Minibinder design against DsbA

The target is the thiol:disulfide interchange protein DsbA from Halarcobacter ebronensis.

Target sequence: MMLKRKVGALLITAVALLGADFQEGVNYTKLDQPLNVEKNTIVKVFSFTCPFCYKYDKAVTEPVITQVLKDKPEASFEVWHLYSKGKYGQQGSNLMAVARARDIKAGITSVFDKHGLLKKMKFTYYKAYHDKNQRWDSGEDDFYKAGFEILGISSKADFEKEVASPEVQELLKRWEPAYPIAKIQGIPAFVVNGKYLLKTQAIKSRDYMVELVEYLLKK

Starting binder: FDLEKFKEDLRKIAEKAKNEPPAIREAVWFYLMNEAQRVLMEAGLSEEEEEELDRFMYDLLNFLEQ

All structures and outcomes here are computed, so every statement about binding is a prediction and not a measurement.

1. Tyr58His, in the binder's third helix, scored level with the starting design and was not kept. Histidine preserved the hydrogen bond to target Asp131 and the contacts with Tyr54 and His130, but no longer reached Pro51 or Lys55. A smaller polar ring apparently sufficed.

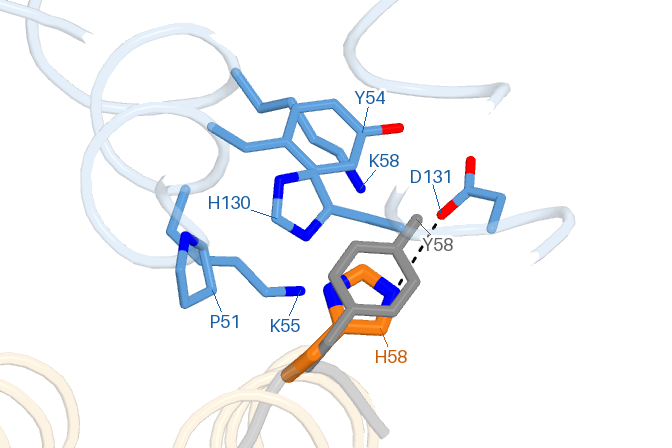
Tyr58His near target Tyr54, His130 and Asp131, with the old side chain gray, the new one orange and target residues blue. Here and below, any dashes link polar atoms that lie close in one sampled model; the text goes by what most predictions agree on, which may be fewer bonds.

2. With Gln37Tyr, in the second helix, the modelled interface deteriorated. Glutamine had touched target Phe52 and hydrogen-bonded to the backbone of Gln185 and Ile187. Tyrosine added bonds along that loop, but binder Asn34 lost its bond to target Thr200, and binder Glu51 its salt bridge to Arg135. The bulky ring may have been accommodated at their expense.

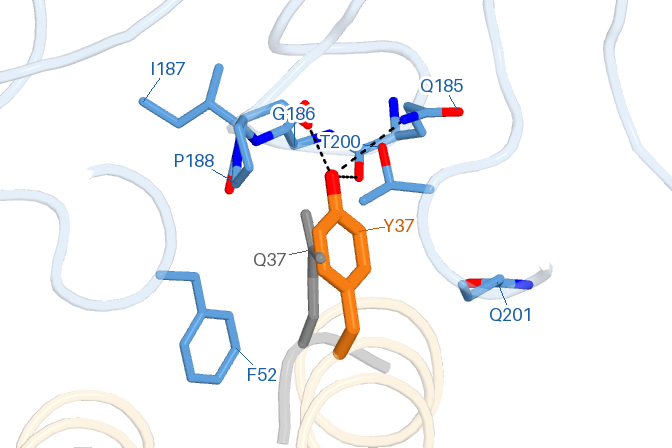
Gln37Tyr beside target Phe52 and the Gln185 to Pro188 loop.

3. Gln37Met and Glu51Ser together were predicted to stabilize the complex, giving a new best design so far. Methionine traded glutamine's backbone bonds for packing against target Phe52, Thr200 and Gln201. Serine, in the third helix, gave up the salt bridge to target Arg135. A flexible nonpolar chain may suit the site beside Phe52, but neither mutation was tested alone.

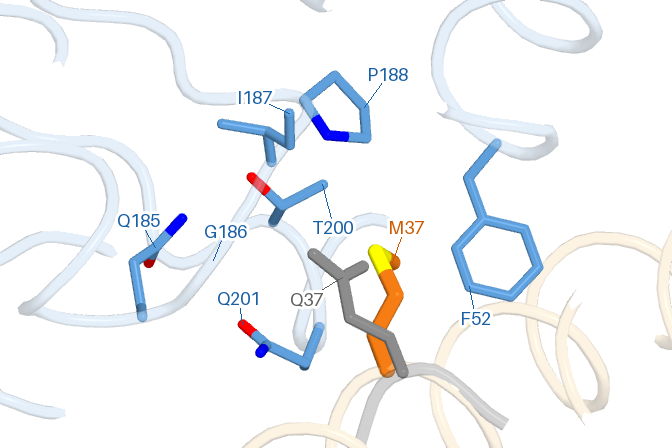
Gln37Met with target Phe52, Thr200 and Gln201.

4. Phe30Ile scored far below the best design so far. The phenylalanine, in the second helix, had lain against target Tyr56, Val60 and Ile203 to Ser205, whereas isoleucine reached only Gln201. The binder moved, and its Glu26 lost hold of target Ser205 and Arg206. The ring probably anchored this end of the helix.

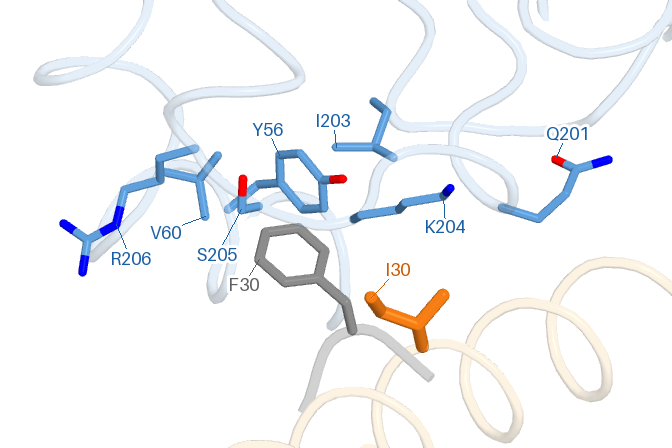
Phe30Ile among target Tyr56, Val60, Gln201 and Ile203 to Arg206.

5. Glu26Val with Glu65Gln made binding much less likely, by the model. Glu26 had formed a salt bridge and a backbone hydrogen bond with target Arg206; valine found no lasting partner. Near the binder's C-terminus, glutamine reduced the salt bridge with target Lys55 to a hydrogen bond. Losing these charge pairs plausibly explains the drop, though their shares cannot be separated.

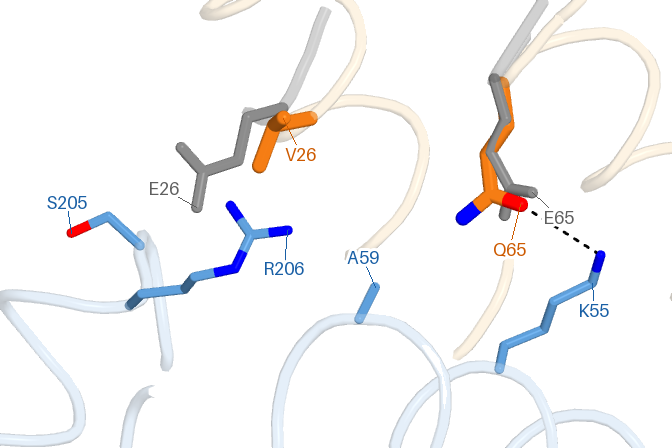
Glu26Val and Glu65Gln with target Lys55, Ser205 and Arg206.

6. Ala36Gly made no appreciable difference to the score and was set aside. Alanine's methyl group had rested against target Phe52, which glycine only grazed, suggesting that this contact contributed little.

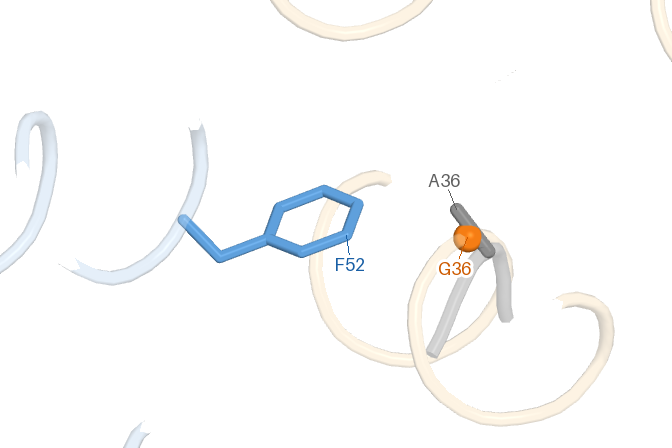
Ala36Gly next to target Phe52.

7. Met37Leu left the modelled interface about as good as before, and methionine stayed. Leucine retained target Phe52 and Thr200 but lost Gln201, while binder Arg55 dropped its hydrogen bonds to target His130 and Asn133. Either aliphatic side chain seemed to serve.

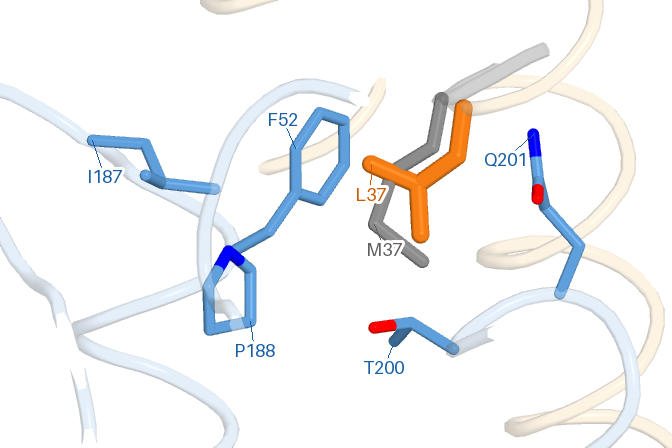
Met37Leu with target Phe52, Thr200 and Gln201.

8. Glu65Lys was predicted to destabilize the complex. The salt bridge to target Lys55 vanished, the new lysine merely brushed Ala59, and the binder settled into a different position. Placing a positive charge where an acid had paired with Lys55 was the likely cause.

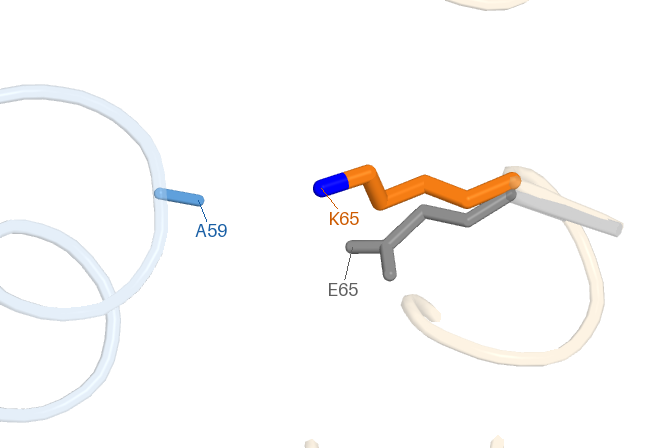
Glu65Lys near target Ala59, with the old binder laid onto the new pose.

9. Met57Phe combined with Glu65Asp was far inferior by the score. In the third helix, phenylalanine touched target Phe52 as methionine had, and aspartate kept the salt bridge to Lys55. Binder Phe30 lost target Tyr56, and binder Arg55 lost Asn133, but the contacts hardly explain so large a drop or show which mutation caused it.

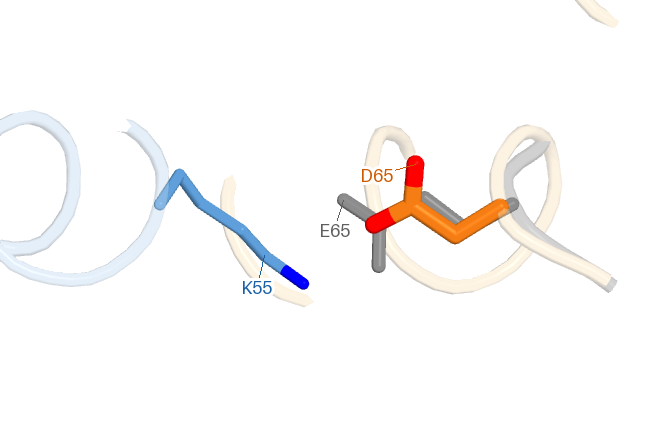
Glu65Asp with target Lys55.

10. The modelled interface improved with Met33Ile, which was carried forward. This second-helix position kept target Phe52 and Tyr56 while releasing Lys55. Binder Trp29 gained target Tyr56, and binder Met37 exchanged Thr200 for Ile187 and Pro188. The compact, branched side chain may have let its neighbors fit more closely.

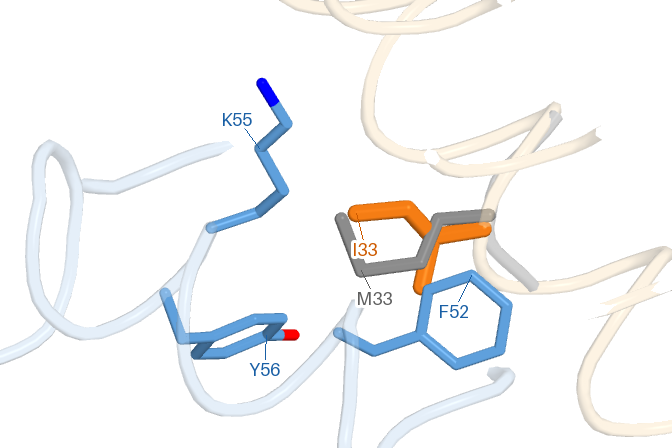
Met33Ile with target Phe52, Lys55 and Tyr56.

11. Met41Leu plus Glu65Tyr scored well below the best design so far, a large loss. Leucine, late in the second helix, kept target Gln185 but lost Gly186. Tyrosine abandoned the Lys55 salt bridge and lay against target Ala59. The earlier Glu65Lys result makes the missing bridge a suspect, although leucine may have contributed.

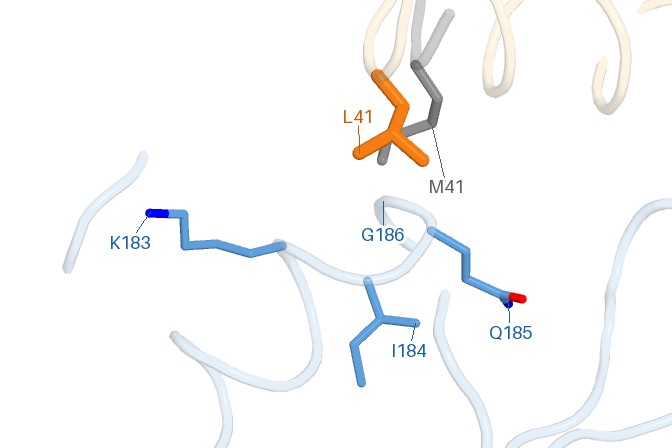
Met41Leu beside target Lys183 to Gly186.

12. Met41His was about as likely to bind as the best design so far, by the model, and was not adopted. Histidine also kept target Gln185 and lost Gly186, but added a hydrogen bond to the Ile184 backbone. The Gly186 contact therefore seemed dispensable, at least with a polar bond in its place.

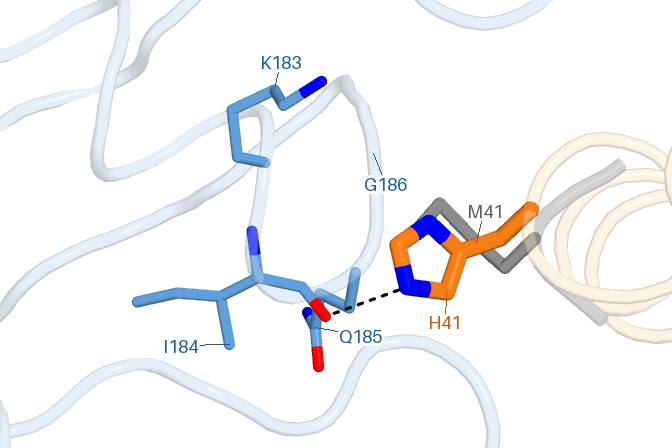
Met41His beside target Lys183 to Gly186.

13. Phe30Val was predicted to destabilize the complex severely. Of the broad target surface that phenylalanine had covered, valine only skimmed Ile203, and binder Glu26 lost its Ser205 contact and its bond to the Arg206 backbone. As with isoleucine, being hydrophobic was apparently not enough without the ring's reach.

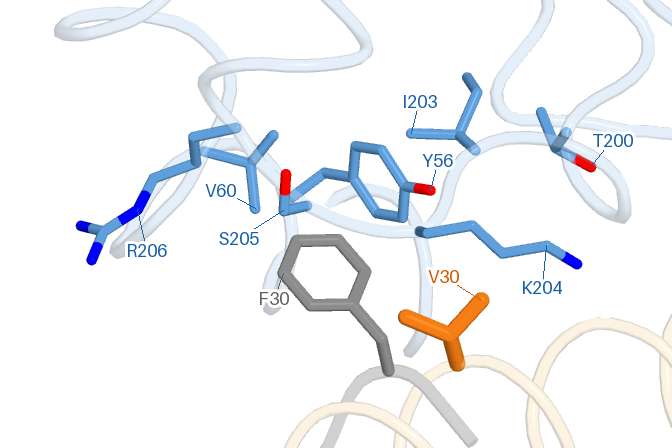
Phe30Val among target Tyr56, Val60 and Ile203 to Arg206.

14. Asn34Ala was superior by the score and was kept. In the best design so far, this second-helix asparagine had touched target Gln201 and hydrogen-bonded to the Ile203 backbone. Alanine gave up that bond and sat against Thr200 and Gln201, while binder Met37 gained target Gly186 and Thr200. A small, helix-favoring residue may have allowed a snugger fit.

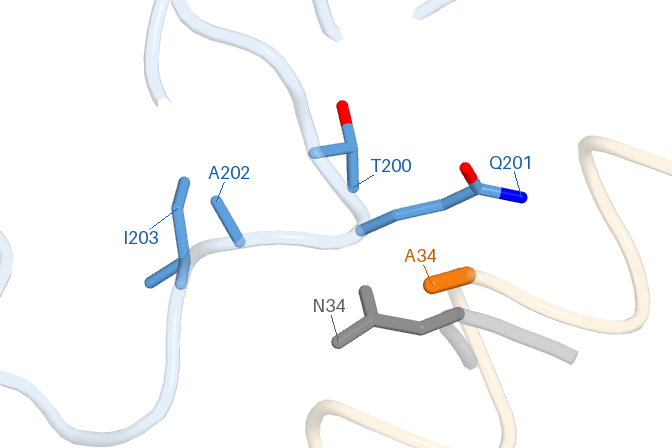
Asn34Ala with target Thr200 to Ile203.

15. Leu40Asn left the score essentially unchanged, so leucine remained. It had lain against target Phe52 from the second helix, whereas the polar asparagine made only glancing contact. Like position 36, this one seemed peripheral.

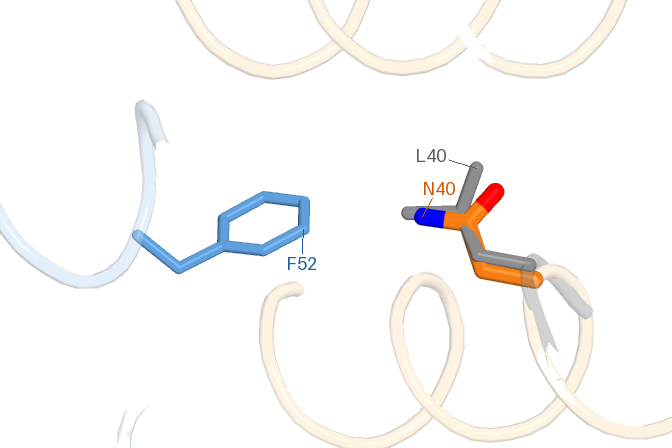
Leu40Asn next to target Phe52.

The best design overall was design 14, carrying Met33Ile, Asn34Ala, Gln37Met and Glu51Ser. It scored far above the starting design, and its interface was predicted with confidence.

Final binder: FDLEKFKEDLRKIAEKAKNEPPAIREAVWFYLIAEAMRVLMEAGLSEEEESELDRFMYDLLNFLEQ

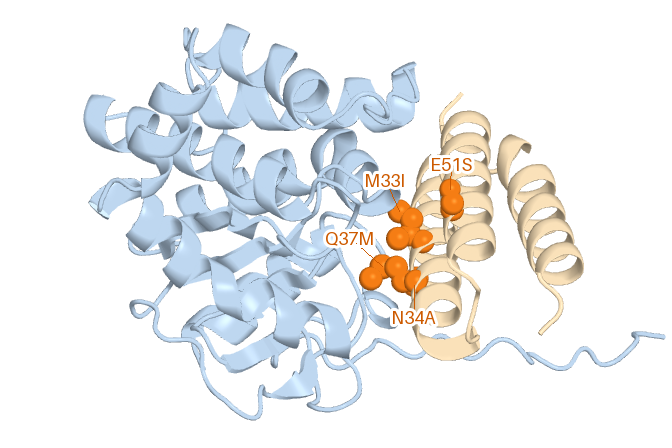
The final complex, with the target pale blue, the binder pale orange and side chains that differ from the start as orange spheres.

Against this target, the predictions favor a large aromatic at binder position 30, spanning target Tyr56, Val60 and Ile203 to Arg206. They also favor a nonpolar face toward target Phe52 and the Thr200 region, with isoleucine at 33, alanine at 34 and methionine or leucine at 37. Glutamates at 26 and 65 pair with target Arg206 and Lys55, though only position 65 was changed alone. Binder Trp29, Leu61 and Asn62 also contact target Lys55 but were never varied.

Binder positions 36, 40 and 41 look more tolerant, and either tyrosine or histidine at 58 can bond to target Asp131. The predictions argue against smaller branched residues at 30, tyrosine at 37 and a positive charge at 65. Extra hydrogen bonds are no guarantee of a better score, and every design that replaced Glu65 scored lower, even the one that kept the charge.